# Designing a minibinder against a thioesterase

How can a small protein grip a surface that mixes strands with helices, and greasy side chains with charged ones? Exposed backbone needs hydrogen-bond partners, nonpolar groups need cover, and charges need water or a counterpart. Here the surface belongs to 4-hydroxybenzoyl-CoA thioesterase from Nocardiopsaceae.

Target: MPDVFEYRHVVTLEETNQLGNVYFAHFLRWQGHCRELFLRRTAPEVLDSLDHEHALVTVRAACDYLDELVAFDEVTLRMRVGEVVQNRMTLLFEYWRTSGAEALMARGEQQVAWLRRTPSGFEPLPVPQTLLRAIDAYLAEPVRTGWRN

Starting binder, 94 residues: GDFLEFDFEQFFRVNGRSFALYLATRDDDDDDDEFRVVMEVSDDGDDIYIYRYDPDDNKLTLIGSISGDDDFDPDFNLSAADVAAIIAFLAARQ

Predicted structure:
Amino acid sequence: MPDVFEYRHVVTLEETNQLGNVYFAHFLRWQGHCRELFLRRTAPEVLDSLDHEHALVTVRAACDYLDELVAFDEVTLRMRVGEVVQNRMTLLFEYWRTSGAEALMARGEQQVAWLRRTPSGFEPLPVPQTLLRAIDAYLAEPVRTGWRN
Amino acid sequence: GDFLEFDFEQFFRVNGRSFALYLATRDDDDDDDEFRVVMEVSDDGDDIYIYRYDPDDNKLTLIGSISGDDDFDPDFNLSAADVAAIIAFLAARQ
């Protein structure tokens, strides 16, 4: 079983819309928090290296909303690392309501790209080796028919 | 189910600032919606603010952020000149 990185958040009133449900964009903001805390814990030198020359840019974000969260719910994001290809890394999220009986409330995905700033824009950089080593424990194995082990 | 998806299309620059352009898809209950989203690429390399472009009103609306509260600037993120330049870029691509 791969490790899962957890980020816990208590929903606030300001995060809810007129219907009392969490405004959808906050789910993406929570992905960003989870990612930042993951990097700080597992590869802080990578986070420290982000500057005028190095960038980590979101190239895809997605969320599948299964049920509604309301103010004062505790939501736990459970993150795994999916595919790592060239200069891109995929993060996979499950959003669990953990105040009371546990329930899956949403699934999310984010793809980030490692880039170097140039005067004309950005160009790809390889995913740092220190990060590749740090994520090994969190790699989600692709679901395969007939999983072994 | 209800979903939201952003897919990167390209980078662009206006007035010395760098932005990423996305095609966004939102599906809830009775409606499907496609729209353009713009995120500024900050100096530390994280996307900070998410703007929705409304082609009917030719308007950018702040809808959220990915980097969270630590990077939030509640007062103002873009000048009127920056907004106008972004809108001009987006309108030309319709």

Every structure and effect on binding below is computed, so treat each as a plausible guess that has not been measured.

The binder's first strand initially pairs with the target strand spanning Val59 to Tyr65. Each mutant is compared with the baseline, the best design so far. Residues belong to the binder unless labelled as target.

## p.Gly68Asp

What does an acid do in this loop?

Prediction: binding is essentially unchanged, and the baseline stays. Gly68 grazes target His33, whereas aspartate meets target Glu36. Repulsion between the acids may offset the added contact.

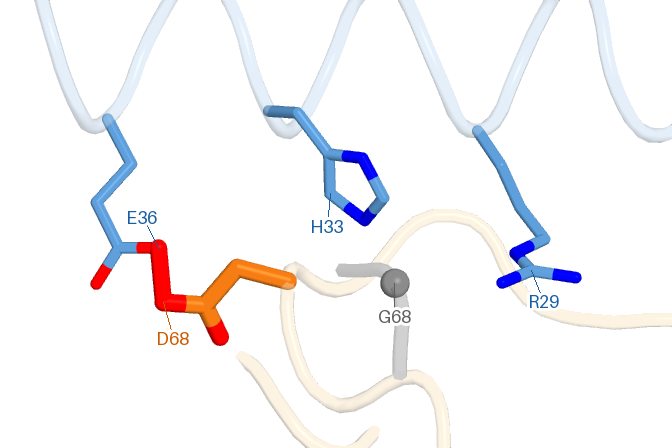
Gly68Asp near target Arg29, His33 and Glu36, with old side chains gray, new ones orange and target residues blue. Dashes in these pictures mark polar contacts in a single prediction; only those that persist from model to model count as bonds in the text.

## p.Glu5Gln, p.Tyr22Leu, p.Val41Ile and p.Asp43Phe

What follows from trading polar groups for neutral or greasy ones?

Prediction: the modelled interaction gets much weaker, with no reliable pose, and the mutant is dropped. Glutamine cannot keep Glu5's salt bridge to target Arg60, nor leucine Tyr22's hydrogen bond to the target Thr58 backbone. Larger residues also replace Val41, against target Val57 and Phe122, and Asp43, against target His52. No single cause can be assigned.

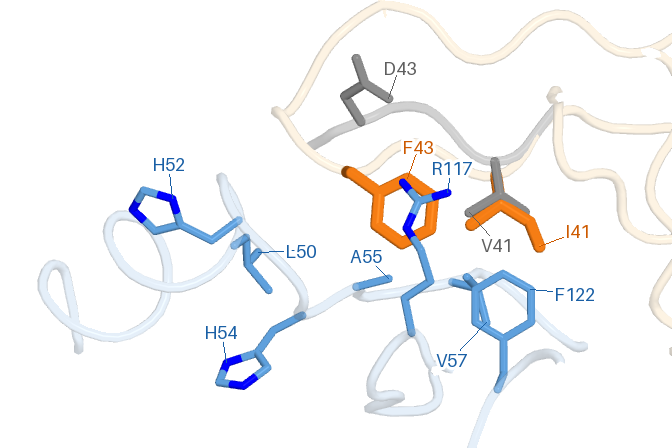
Asp43Phe and Val41Ile near target His52, Val57 and Phe122.

## p.Phe3Pro and p.Ile63Val

How do these two strand mutations fare?

Prediction: binding weakens sharply, leaving the placement uncertain and the baseline unchanged. Phe3 only brushes target Cys63 to Tyr65, and Ile63 target Tyr23 and Ala25. Proline may distort the pairing strand, though it is not tested alone.

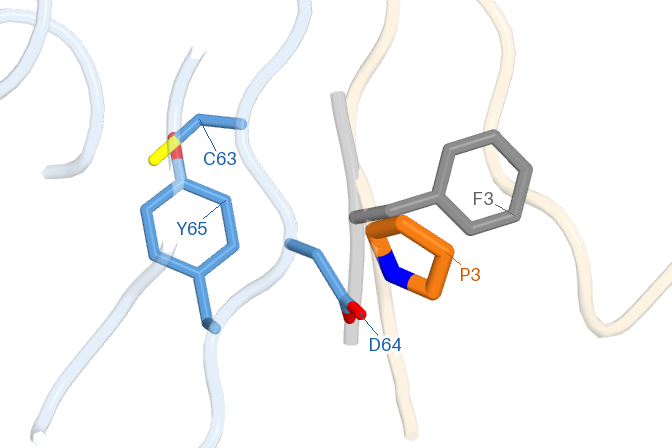
Phe3Pro beside target Cys63, Asp64 and Tyr65.

## p.Phe11Leu and p.Arg26Asn

What happens when two large side chains shrink?

Prediction: the modelled interaction gets far weaker, without a dependable pose, so neither is kept. Phe11, on the first strand, covers target Val57, Leu115 and Phe122, while loop residue Arg26 lies against target Phe24. Shorter replacements may leave these nonpolar surfaces exposed.

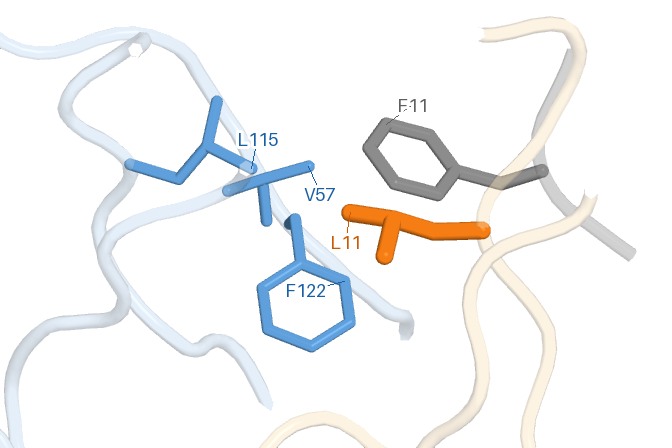
Phe11Leu with target Val57, Leu115 and Phe122.

## p.Glu40Leu

Does removing a charge from the third strand matter?

Prediction: the modelled interaction gets stronger, giving a new baseline. Neither residue steadily touches the target, so the effect is presumably indirect. The pose shifts, bringing Phe3 against target Ala62, Asp64 and Trp147. Glu5 and Asp7 lose their salt bridges to target Arg60, and Phe11 leaves target Leu115.

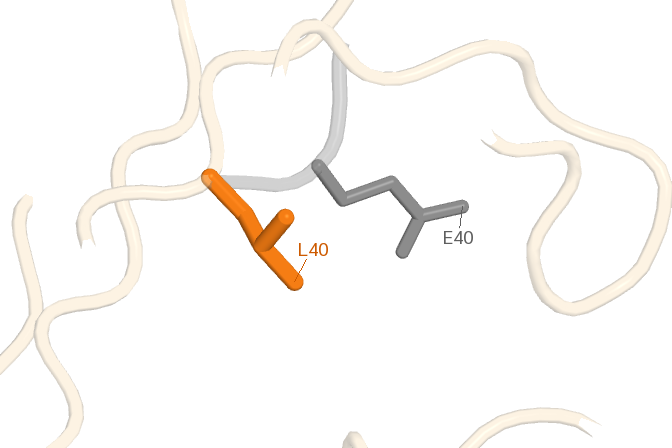
Glu40Leu, with the old binder laid onto the new pose and no target residue close enough to draw.

## p.Asp2Leu and p.Ile66Val

What do these mutations in the first and fifth strands bring?

Prediction: the pair strengthens binding and is carried forward. Leu2 keeps the backbone hydrogen bond to target Tyr65 and adds nonpolar contact with it, a plausible but unisolated benefit. Val66 touches target Tyr23, Ala25, His26 and Arg29, as isoleucine does.

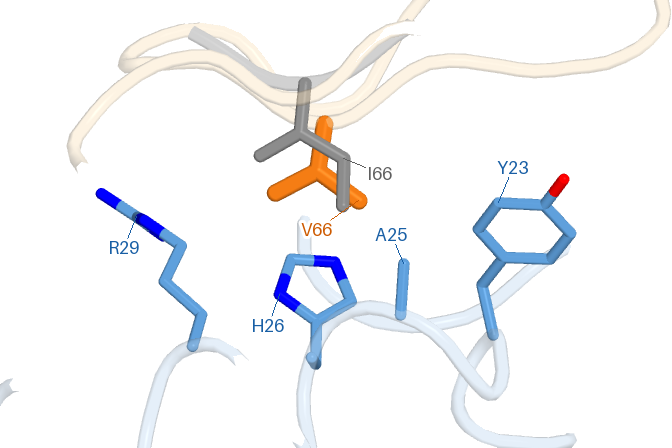
Ile66Val facing target Tyr23, Ala25, His26 and Arg29.

## p.Phe3Tyr, p.Ala20Asn, p.Gly45Pro and p.Val66Ala

How does this scattered set behave?

Prediction: the modelled interaction gets stronger, and all four enter the baseline. Tyr3 stays against target Ala62 to Asp64 but leaves target Trp147. Position 20 remains off the interface, Pro45 skims the target, and Ala66 retains only target Ala25 and His26. Elsewhere, Asp46 gains a salt bridge to target Arg29, while Phe8 and Phe11 leave target Val57. The credit cannot be divided here.

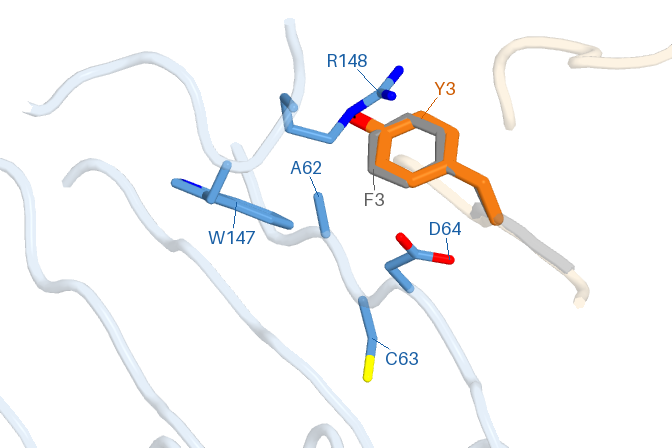
Phe3Tyr near target Ala62, Cys63, Asp64 and Trp147.

## p.Asp46Asn

What if this loop acid becomes an amide?

Prediction: binding stays about level, and aspartate is retained. Asparagine keeps the backbone hydrogen bond to target Arg29 but loses the salt bridge and a hydrogen bond to target His33. Those side-chain interactions apparently add little.

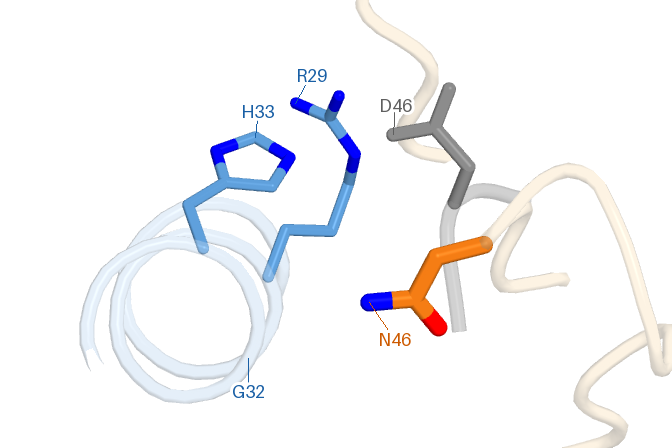
Asp46Asn beside target Arg29, Gly32 and His33.

## p.Ser67Asp

What does an acid do on the fifth strand?

Prediction: it weakens binding and is set aside. Ser67 hydrogen-bonds through its backbone to target Arg29, whereas aspartate makes no steady contact. A nearby arginine does not guarantee a salt bridge.

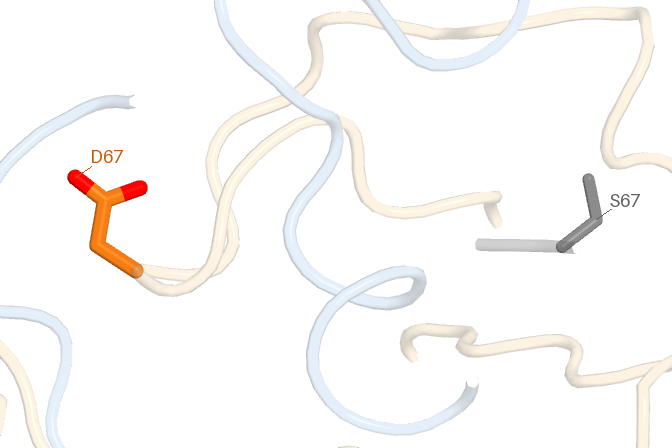
Ser67Asp, with the old binder laid onto the new pose and no target residue within drawing range.

## p.Glu5Leu, p.Phe6Asn, p.Phe8Trp and p.Asp44Arg

What comes of remodelling the first strand and a loop?

Prediction: the modelled interaction gets much weaker, no convincing pose emerges, and the baseline stands. Asparagine is a poor chemical substitute for Phe6 against target Phe24 and Leu28. Tryptophan might crowd target Val59, where Phe8 sits. Changing Glu5 beside target Arg60, or reversing Asp44's charge near target Arg35, could also contribute.

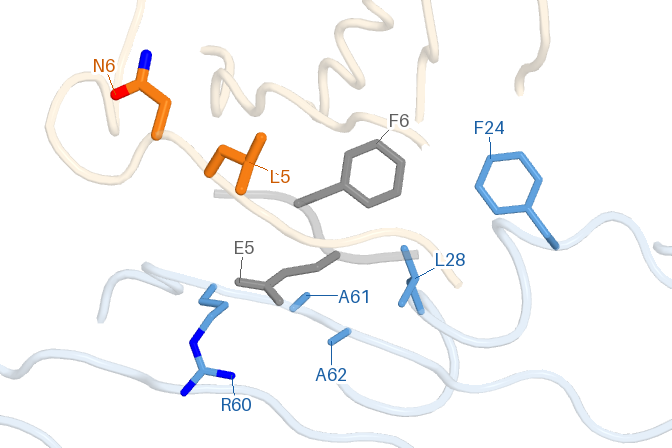
Phe6Asn and Glu5Leu, laid onto the earlier pose, with target Phe24, Leu28, Arg60 and Ala62.

## p.Leu2Ile and p.Ile48Arg

How does an isomer swap combine with a new charge?

Prediction: binding weakens greatly, the pose is unresolved, and both are discarded. Ile48, on the fourth strand, rests against target Arg29, which could repel another arginine. Isoleucine's different branching might also disturb position 2's fit against target Tyr65.

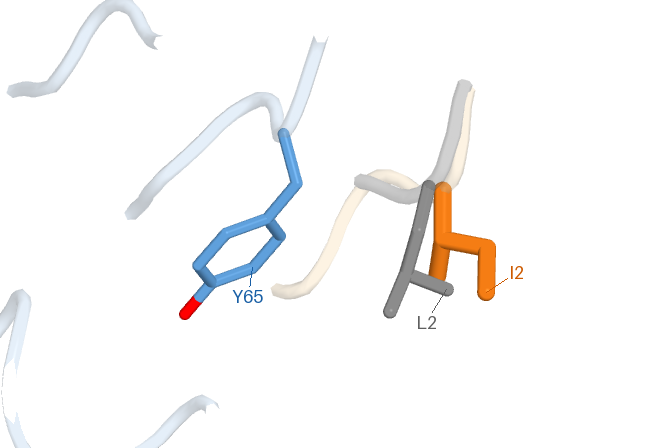
Leu2Ile beside target Tyr65.

## p.Phe6Tyr

What difference does one hydroxyl make?

Prediction: the modelled interaction gets far weaker, with no trustworthy pose, so phenylalanine stays. Its ring meets target Phe24 and Leu28 while its backbone bonds to target Ala61. This greasy spot probably offers a hydroxyl neither room nor a partner.

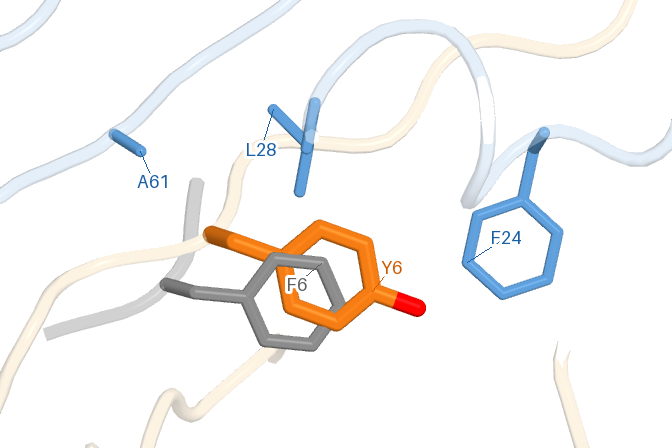
Phe6Tyr with target Phe24, Leu28 and Ala61.

## p.Pro45Gly and p.Asp70Pro

What if one loop loses a proline and another gains one?

Prediction: binding strengthens, and this mutant becomes the baseline. Gly45 only grazes target Arg29, and position 70 has no steady contact before or after. Phe8 and Phe11 regain target Val57, and Phe11 also meets target Phe122. Altered loop flexibility may let them settle there.

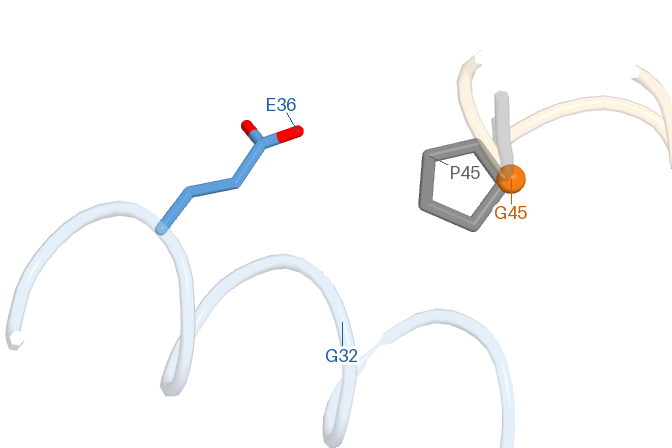
Pro45Gly near target Gly32 and Glu36.

## p.Met39Ile and p.Ala66Val

How do two branched side chains fare?

Prediction: the modelled interaction gets much weaker, and neither is adopted. Met39 reaches target Leu28 from the third strand, but the shorter isoleucine loses that contact. Val66 adds target Tyr23 to alanine's neighbours.

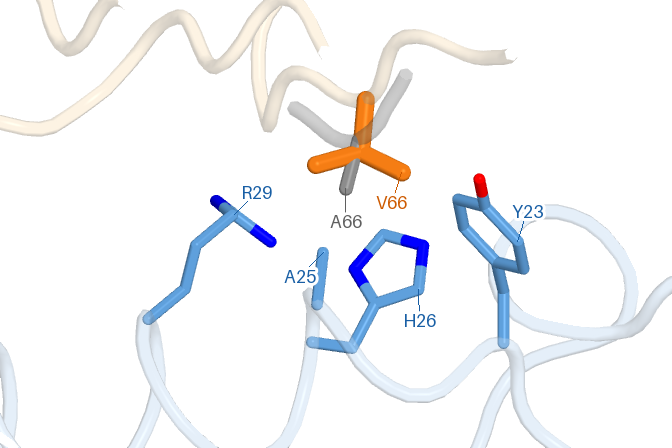
Ala66Val against target Tyr23, Ala25, His26 and Arg29.

## p.Leu4Phe, p.Phe6Ile, p.Ile63Ala and p.Ser67Lys

What follows from redistributing bulk across two strands?

Prediction: binding weakens severely, with no settled placement, so the baseline holds. Leu4 and Phe6 both touch target Phe24, and reshaping them may spoil that fit. Ile63 and Ser67 touch the target only lightly, though lysine could be repelled by target Arg29.

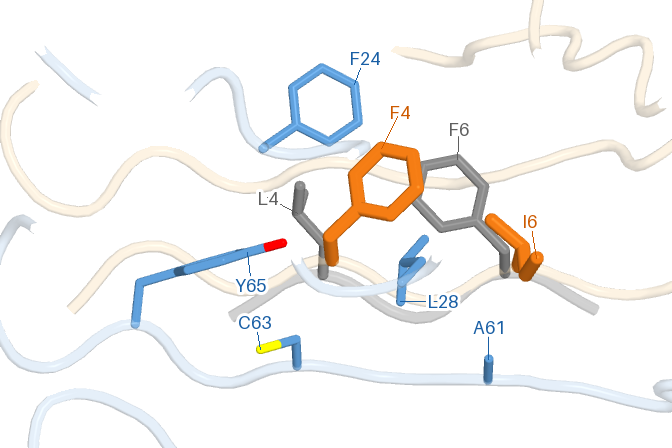
Leu4Phe and Phe6Ile near target Phe24, Leu28 and Tyr65.

## p.Phe6Met

What happens when a flexible chain replaces the ring?

Prediction: the modelled interaction is about as strong, and Phe6 remains. Methionine keeps the backbone bond and lies against target Ala61 instead of target Phe24 and Leu28. Leu4 leaves target Tyr65 and Met39 leaves target Leu28, while Glu5 regains its salt bridge to target Arg60. An adaptable nonpolar chain appears acceptable.

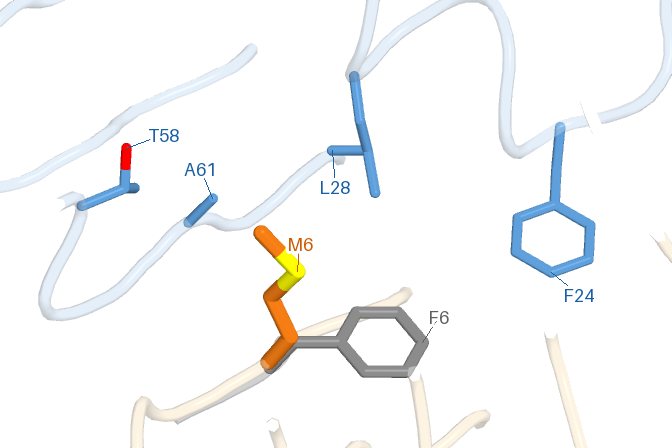
Phe6Met among target Phe24, Leu28, Thr58 and Ala61.

## p.Ala66Val

What does valine do here by itself?

Prediction: it weakens binding, so alanine stays. Valine adds target Tyr23 and Arg29 to the contacts with target Ala25 and His26, but its bulk may hinder close approach. The loss is smaller than with p.Met39Ile, suggesting that mutation carries its own cost.

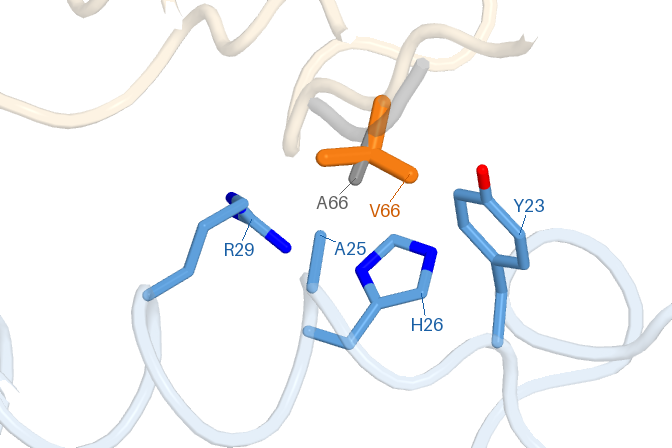
Ala66Val beside target Tyr23, Ala25, His26 and Arg29.

## What this target wants

The best design carries p.Asp2Leu, p.Phe3Tyr, p.Ala20Asn, p.Glu40Leu, p.Ile66Ala and p.Asp70Pro. Its interface is confidently modelled, and its predicted binding is far stronger than at the start.

Final binder: GLYLEFDFEQFFRVNGRSFNLYLATRDDDDDDDEFRVVMLVSDDGDDIYIYRYDPDDNKLTLIGSASGDPDFDPDFNLSAADVAAIIAFLAARQ

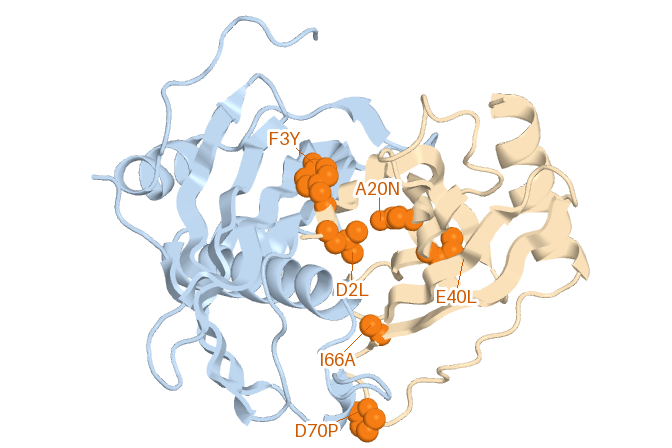
The final complex, with the target pale blue, the binder pale orange and side chains that differ from the start as orange spheres.

The predictions favor a first strand whose backbone at positions 2, 4, 6 and 8 pairs with target Tyr65, Cys63, Ala61 and Val59. Nonpolar side chains complete the grip: Leu2 and Leu4 on target Tyr65, Phe6 and Met39 on target Leu28, and Phe8 and Phe11 on target Val57. Ile48 and Ile50 cover the target around Phe24 and Ala25, while Tyr22 hydrogen-bonds to target Thr58.

They also favor phenylalanine or methionine at position 6, a small alanine at 66, and leucine over glutamate at 40. Salt bridges to target Arg60 and Arg29 appear dispensable. The clearest things to avoid are tyrosine at 6, aspartate at 67 and valine in place of Ala66. Proline at 3, isoleucine at 39 and positive charges near target Arg29 are also suspect, although each is tested only alongside other mutations.